# Shaping a minibinder for a Eubacteriales methyltransferase

The target, an S-adenosylmethionine-dependent methyltransferase from Eubacteriales (possibly one domain of it): MDISYSVKPIGRVRSDDGGFRLELDPAYRPAMAGLEGFGYLNILWWFSGCDDARSRENLVERSPYARGPERLGVFATRSPMRPNPLALSCAAVTRFDPKAGVIGLSYIDAEDGSPLLDLKPYTPSLDRVEDPPLPVWCAHWPRDVESSGDFPWEDEFNF

The starting binder, 92 residues long: SDAEEFKAKLRRLRKLLKKRESLLQQLKDMLKSKGKDGDSEEEKEVRKEYQEALKEFVKLMKEMKKLSKKAYMVISHMASPMRKDQREVLER

The predicted pose of the binder on its target:
């Protein structure tokens, strides 16, 4: 089926001297009701820098991980060069200001000004899987975000 | 080389994450010992250091993204978790 779907940004991701945050457009701020108290969010944003045709035609990464296979399909990676440059980030909430439409984050990997497309609360009932099976080449990776920052990621990627 | 420069920046990012965690622990400890009175010069100094580390972190991420579009694959793993008690310290 050759159908296109459209989405509209609901705000922006900011990464500047003030740190990391989401800024929701006024029309969407009512959707923040009841969100206070969730410590983590799943955030969908757009890789605007990879929205060109060449980037979107990319289906395979060549040896992206040091211990990984020579060819790895982009769906097995977090590469921004993919058919739809959608990004999914799980981020810790540091501030919640629904009147201003601002959600502060401890960190997000988005470029400053990236379109914010959607967000959903992280809940363990949906988002935590105890001991999931993994390919051998990444089975040694940290098991949670709390330990991920201590891991020597510089040794895991081919540049 | 770009690869060596990228790896060096990743090591610096990891050090900055550890520095941010240490500073948050210092702030937590100060608030416990002082109760709710504290806006001491020492507390202001630690909060200033935290903001400086945050600015350096953001700057370094921008530099890494300029080196390679694949930087996003790597920097997503440089997570900065936040416990509830740490978040409350920052909101003060």
């Amino acid at each position: 089926m050759d159908i296109s779907y459209s989405v509209k940004p609901i705000g922006r991701v900011r990464s500047d001297d003030g740190g990391f945050r989401l800024e929701l457009d006024p029309a969407y701020r009512p959707a923040m009701a009841g969100l206070e108290g969730f410590g983590y969010l799943n955030i969908l944003w757009w890789f605007s820098g990879c929205d060109d045709a060449r980037s979107r035609e990319n289906l395979v990464e060549r040896s992206p991980y040091a211990r990984g296979p020579e060819r790895l399909g982009v769906f097995a990676t977090r590469s921004p060069m993919r058919p739809n440059p959608l990004a999914l980030s799980c981020a810790a909430v540091t501030r919640f200001d629904p009147k201003a439409g601002v959600i502060g984050l401890s960190y997000i990997d988005a470029e400053d000004g990236s379109p914010l497309l959607d967000l959903k609360p992280y809940t363990p009932s949906l988002d935590r899987v105890e001991d999931p099976p993994l390919p051998v080449w990444c089975a040694h990776w940290p098991r949670d975000v709390e330990s991920s920052g201590d891991f020597p990621w510089e040794d895991e990627f081919n540049f | 080389s770009d690869a060596e420069e990228f790896k060096a920046k990743l090591r610096r990012l990891r050090k900055l994450l550890k520095k941010r965690e240490s500073l948050l622990q210092q702030l937590k400890d100060m608030l416990k010992s002082k109760g709710k009175d504290g806006d001491s010069e020492e507390e202001k100094e630690v909060r200033k250091e935290y903001q400086e580390a945050l600015k350096e972190f953001v700057k370094l991420m921008k530099e890494m993204k300029k080196l390679s579009k694949k930087a996003y694959m790597v920097i997503s793993h440089m997570a900065s978790p936040m416990r509830k008690d740490q978040r409350e310290v920052l909101e003060r």

Binder helix 3 occupies the middle of the site, among target residues Y65, Y107, D109, W141 and W153. Helix 1 faces the target's acidic D150 and E154, helix 2 covers target F20, and a loop and helix 4 reach toward target S106 and T94.

All structures and outcomes here are computed predictions, and real binding may differ. Each variant is compared with the template, the best design up to that point.

## M73H + V74T

How should M73H + V74T rank against the template in binding the target?

Prediction: Below the template.

Binder M73 rests against target Y65, T77, S79 and F157. Histidine hydrogen-bonds to target Y65 and reaches R78 but leaves T77 and F157, while threonine at 74 loses target F159. Polar groups may be poor replacements for this nonpolar packing, though the pair does not separate their effects.

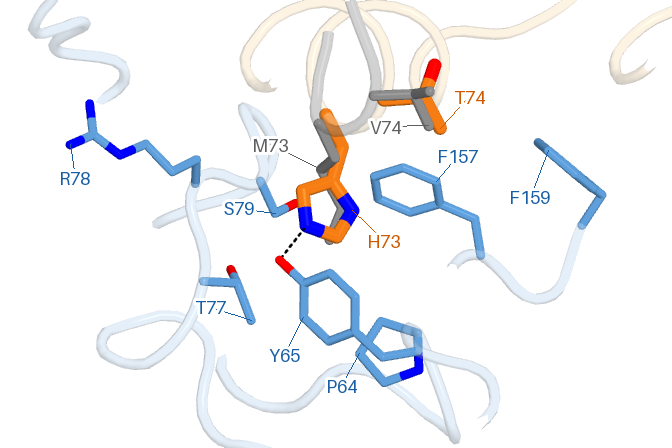
M73H + V74T near target Y65, T77, F157 and F159, with old side chains gray, new ones orange and target residues blue. Only one of the repeated predictions is pictured each time, with dashes for its possible hydrogen bonds; the text goes by what most predictions agree on, which may be fewer bonds.

## I75T + R87M

What happens to affinity when I75T + R87M is introduced?

Prediction: Affinity holds steady, and the template stays.

Binder T75 keeps the backbone hydrogen bond to target Y107 and adds a bond to D109. Methionine at 87 touches target T94 but gives up arginine's bond to the V93 backbone. Gains and losses may cancel.

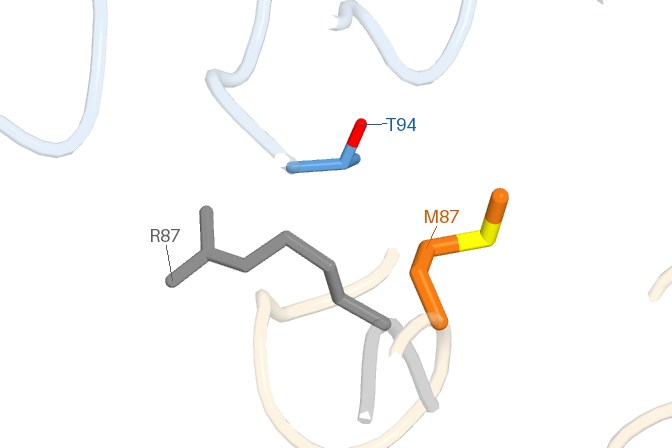
R87M beside target T94, with the old binder superimposed on the new pose.

## K62Q + K65I

In what direction, if any, would K62Q + K65I move binding?

Prediction: Upward. This variant becomes the template.

On helix 2, binder K62 only grazes the target, whereas glutamine bonds to the backbone of target A110 and D112 and lies against E111. Isoleucine at 65 exchanges lysine's bonds to the target's D109 and A110 backbone for packing on E111. An amide and a compact nonpolar group plausibly fit this loop better than two flexible lysines.

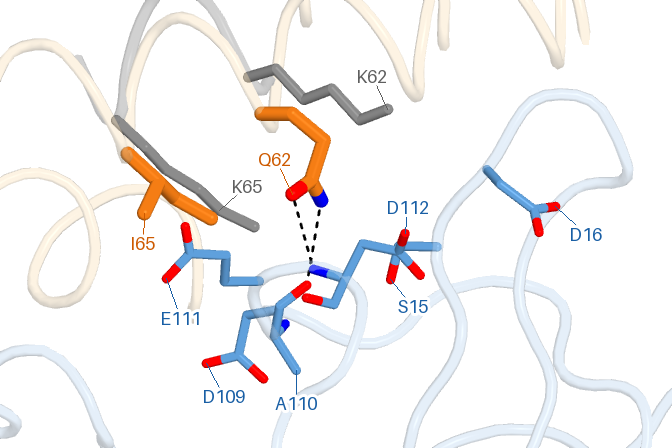
K62Q + K65I beside target D109, A110, E111 and D112.

## K18R + H77D

Does the binder bind better with K18R + H77D?

Prediction: No, far worse.

Arginine at 18 preserves the salt bridge to target D150. Binder H77 nestles among target W141, W153 and F157, with a backbone bond to S148; aspartate retains only the W153 contact. Replacing a ring with a short, charged group in aromatic surroundings is the likelier problem.

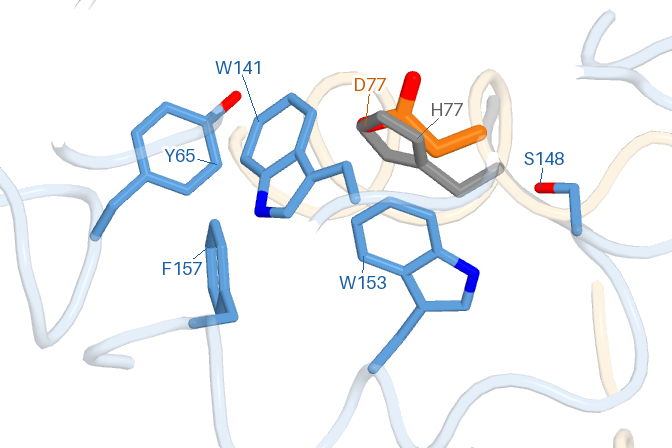
H77D among target W141, S148, W153 and F157.

## F57I + Q62K

What is the call on F57I + Q62K: keep, cut or indifferent?

Prediction: Indifferent; binding is flat, so the template stands.

Isoleucine at 57 still meets target F20 but falls short of Y107. Restoring lysine at 62 removes the bonds to target A110 and D112. Those bonds appear dispensable, hinting that binder I65 matters in the earlier gain.

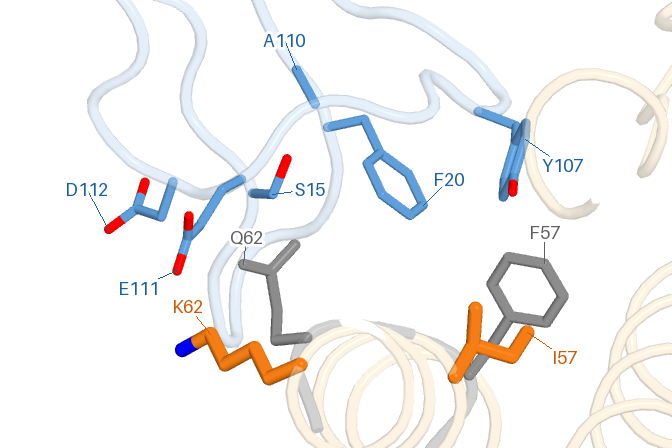
F57I + Q62K near target F20, Y107, A110 and D112.

## R87V + L90T

Should R87V + L90T count as a gain-of-binding variant?

Prediction: No, binding is neutral, and neither change is kept.

On helix 4, valine at 87 retains target T94 but loses V93. Binder L90 only brushes the target, and threonine finds no stable partner. This edge seems to tolerate smaller side chains.

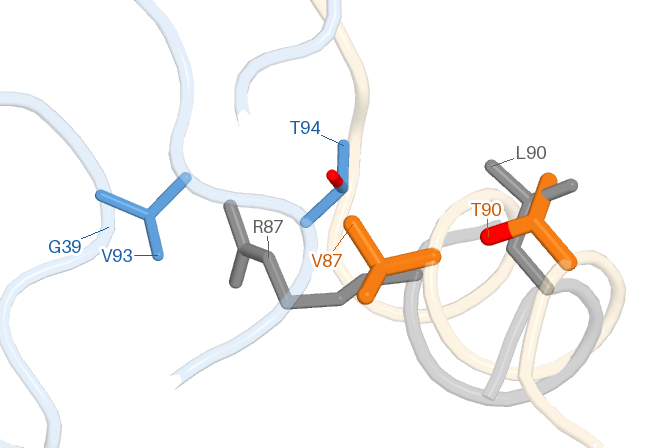
R87V + L90T near target G39, V93 and T94.

## Y72H + H77Y

Where should Y72H + H77Y rank relative to the template?

Prediction: Above it. Both changes carry forward.

Histidine at 72 gives up target W45, keeps F47 and P80, and hydrogen-bonds to both the side chain and backbone of D109. Tyrosine at 77 stays against target W141 and W153, exchanging F157 for R78. The smaller ring may place its polar atoms better, while the larger may fill its aromatic pocket more fully. Either could explain the gain, which comes despite binder Q62 losing its bonds.

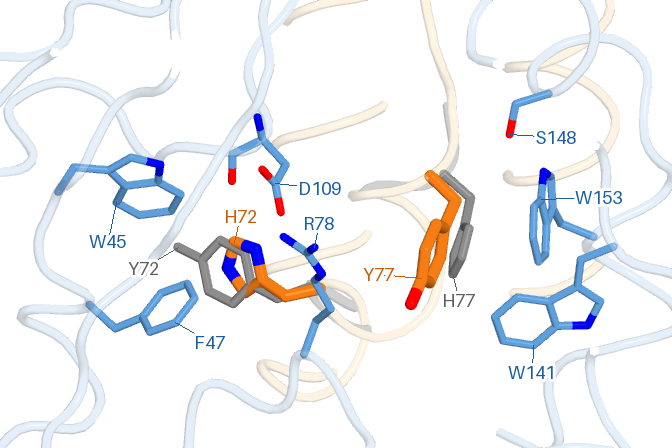
Y72H + H77Y among target F47, R78, D109, W141 and W153.

## E21K + M61T + S80F + E91N

How does affinity respond to E21K + M61T + S80F + E91N?

Prediction: Affinity rises, and all four changes join the template.

Binder E21 and E91 have no stable partners. Lysine at 21 approaches target E146 and D150, and asparagine at 91 bonds to the target's T94 backbone. Threonine at 61 largely withdraws from target F20, Y107 and D109, while binder Q62 regains its bonds. Phenylalanine at 80 keeps serine's contacts with target S106. Less negative charge near an acidic surface may help, but no single change can take the credit.

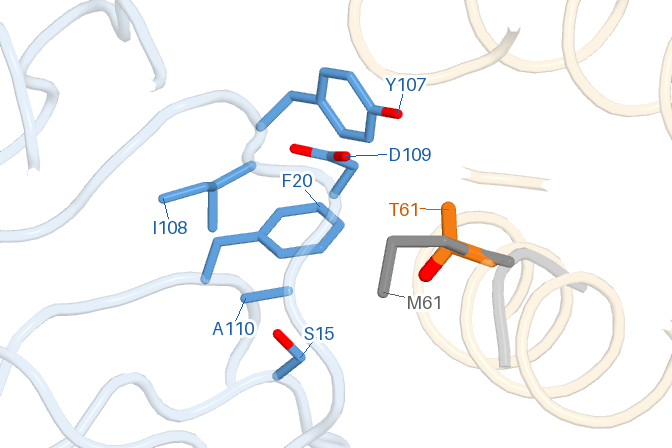
M61T near target F20, Y107 and D109.

## F80T + R87H

Which way, if any, would F80T + R87H move binding?

Prediction: Downward.

Binder position 80 still contacts target S106, and position 87 still meets target T94. Elsewhere, helix 3 loses some packing on target D109 and R78 but gains some on W153. The contacts do not clearly explain the decline.

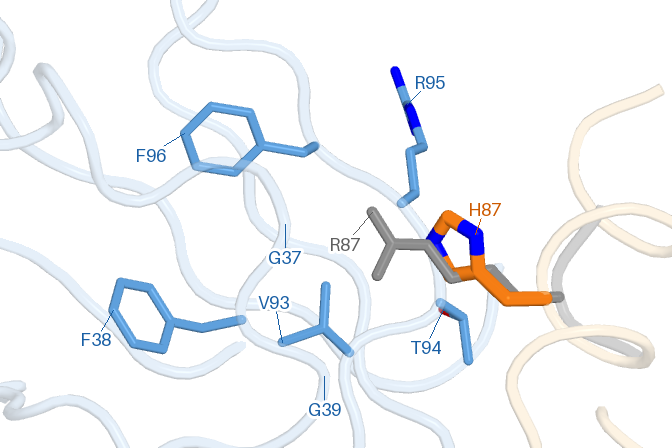
R87H near target V93, T94 and R95.

## V74T + I75L

Is binding better with V74T + I75L?

Prediction: No, about the same; the template is unchanged.

Threonine at 74 again loses target F159, while leucine at 75 reproduces isoleucine's contacts with target Y107 and D109. Tolerance of V74T here points toward M73H as the trouble in the first variant.

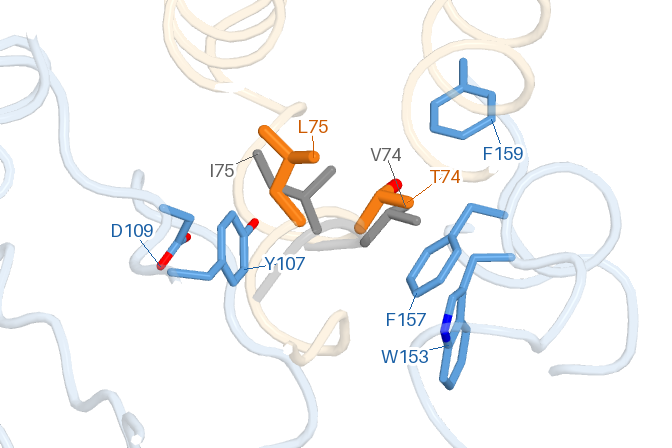
V74T + I75L near target Y107, D109, F157 and F159.

## R11Y + M73P

Keep, cut or indifferent: which fits R11Y + M73P?

Prediction: Cut; binding worsens.

Tyrosine at 11 forfeits the salt bridge to target E154. Binder M73 spans target E61, P64, Y65, T77 and S79, whereas proline meets only R78 and F157. Proline also lacks a backbone NH and may strain helix 3. Either change could be costly.

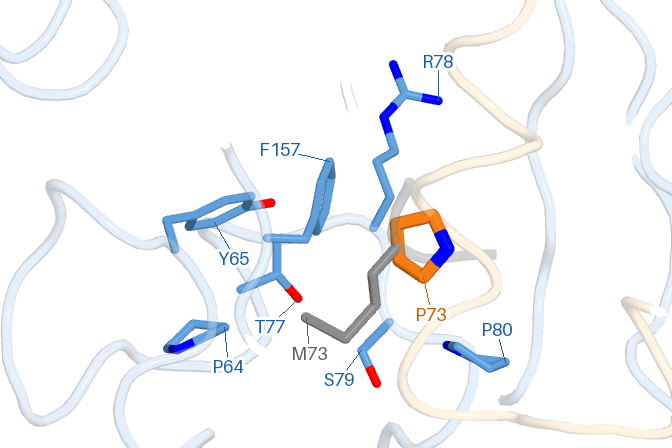
M73P near target Y65, T77, R78 and F157.

## K18N + Q62F + K69M + H72Y

Is K18N + Q62F + K69M + H72Y a gain-of-binding variant?

Prediction: No, it loses a great deal of binding.

Tyrosine at 72 recovers target W45 but loses the hydrogen bonds to D109. Phenylalanine at 62 replaces bonds to target A110 and D112 with packing. Methionine at 69 shifts from target M81 to G49, and binder position 18 stays peripheral. Removing both sets of bonds to one target loop may be the cause, although the changes are not tested separately.

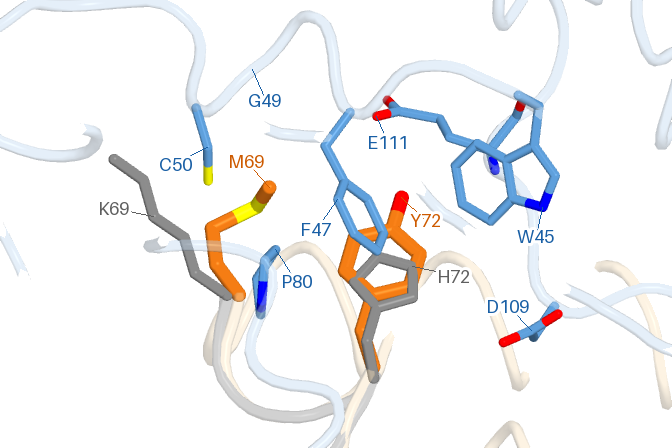
H72Y + K69M near target W45, G49, C50 and D109.

## R14Y + Q62H + I65L + F80Y

How should R14Y + Q62H + I65L + F80Y rank against the template?

Prediction: Below the template.

Tyrosine at 14 bonds to the target's G149 and D150 backbone, but the salt bridges from binder positions 11 and 14 to target E154 both disappear. Histidine at 62 turns toward target S15, while binder L65 and Y80 keep their predecessors' contacts. Lost charge pairing is a plausible explanation.

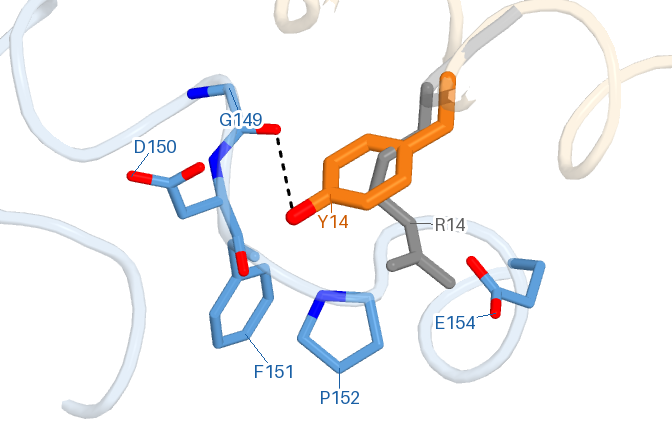
R14Y near target G149, D150, P152 and E154.

## A3R + V74T

What happens to affinity with A3R + V74T?

Prediction: It holds steady, so neither change is adopted.

Arginine at 3, like alanine, only skims the end of the target chain. Threonine at 74 keeps target F157 and loses F159, again suggesting that the latter contact is expendable.

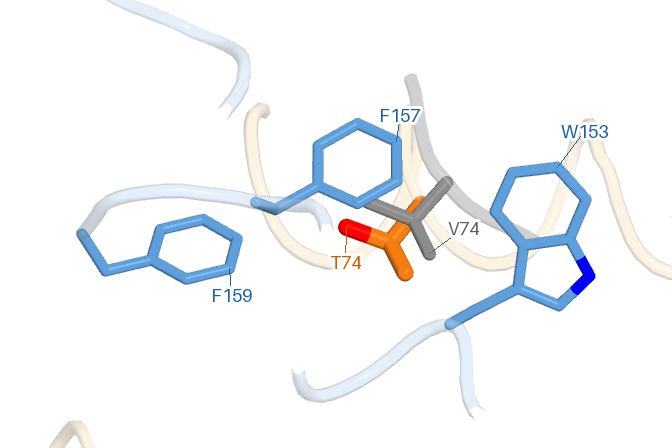
V74T near target W153, F157 and F159.

## V58Q + P81L

In what direction, if any, would V58Q + P81L shift binding?

Prediction: Sharply downward.

Glutamine at 58 keeps valine's partners and adds hydrogen bonds to target S15 and D16, but binder L54 loses target G19 and binder K55 loses its salt bridge to target D17. Leucine at 81 adds target Y40 to proline's contacts. The longer glutamine may displace helix 2, or losing proline may loosen the binder's loop.

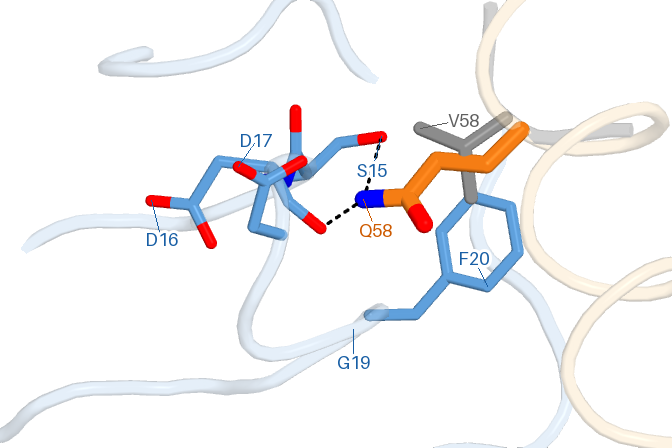
V58Q near target S15, D16, D17 and F20.

## A3R + I75L

Does A3R + I75L make the binder bind better?

Prediction: No, about the same. The template remains.

Arginine at 3 now settles against target N158 and F159, while binder F6 loses that phenylalanine, perhaps an even trade. Leucine at 75 again preserves the contacts with target Y107 and D109.

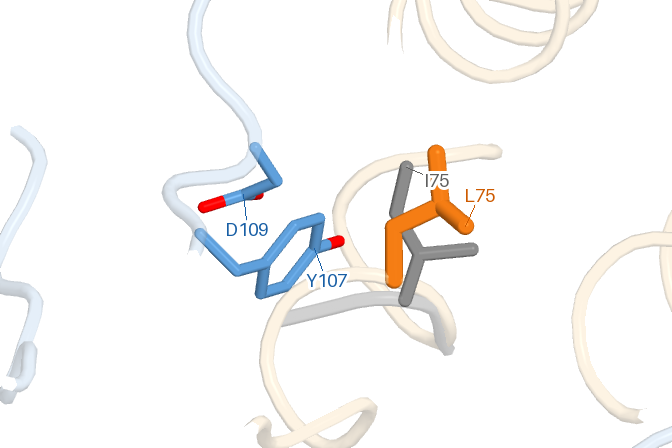
I75L beside target Y107 and D109.

## F6L + I75A

Should F6L + I75A be considered a gain-of-binding variant?

Prediction: No, binding is neutral, and the template stays.

Leucine at 6 reaches target F157 as well as F159. Alanine at 75 loses packing on target D109 but keeps the bond to Y107, which comes from the binder's backbone and apparently needs no large side chain.

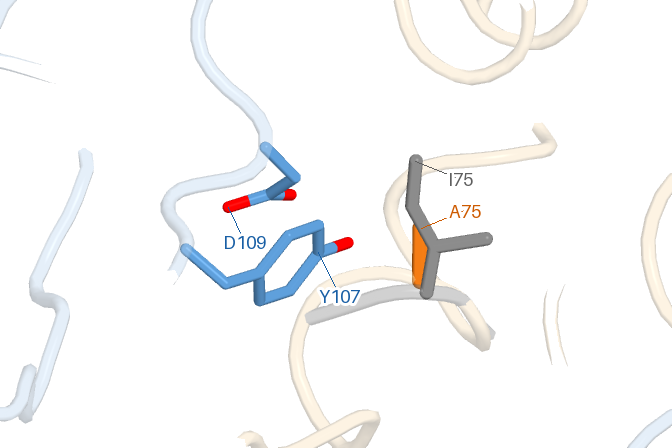
I75A beside target Y107 and D109.

## The resulting design

The best design carries E21K + M61T + K62Q + K65I + Y72H + H77Y + S80F + E91N and is predicted to bind far better than the start.

Its sequence: SDAEEFKAKLRRLRKLLKKRKSLLQQLKDMLKSKGKDGDSEEEKEVRKEYQEALKEFVKLTQEMIKLSKKAHMVISYMAFPMRKDQREVLNR

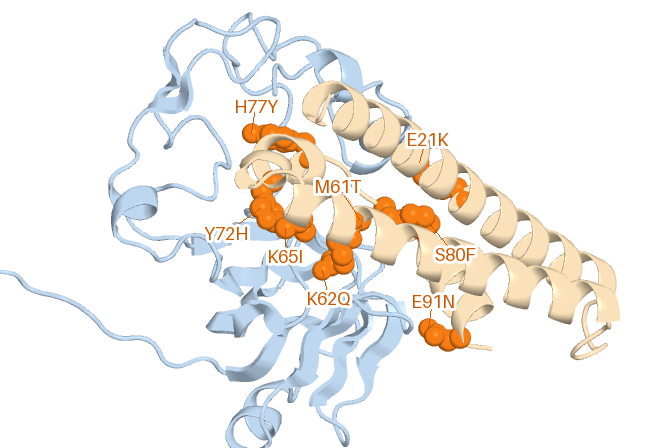
The whole complex, with the target pale blue, the binder pale orange and side chains that differ from the start as orange spheres.

## What this target wants

The predictions favor an interface centred on binder helix 3: histidine at 72 to bond with target D109, methionine at 73 to lie along target Y65 and T77, and an aromatic ring at 77 against target W141 and W153. Because changes come in groups, these individual preferences are inferences.

Around that centre, they favor arginines at binder positions 11 and 14 facing target E154, compact nonpolar residues at 58 and 65, and proline at 81. Glutamine at 62 suits the target's A110 to D112 backbone, though its bonds are not essential. Binder positions 3, 6, 74 and 75 appear more forgiving.

The predictions argue against an acid at binder position 77, histidine or proline at 73, and tyrosines replacing the arginines that face target E154. They also disfavor V58Q + P81L, and stripping hydrogen bonds from positions 62 and 72 together. A new hydrogen bond does not ensure better predicted binding, especially when existing packing or salt bridges are lost along the way.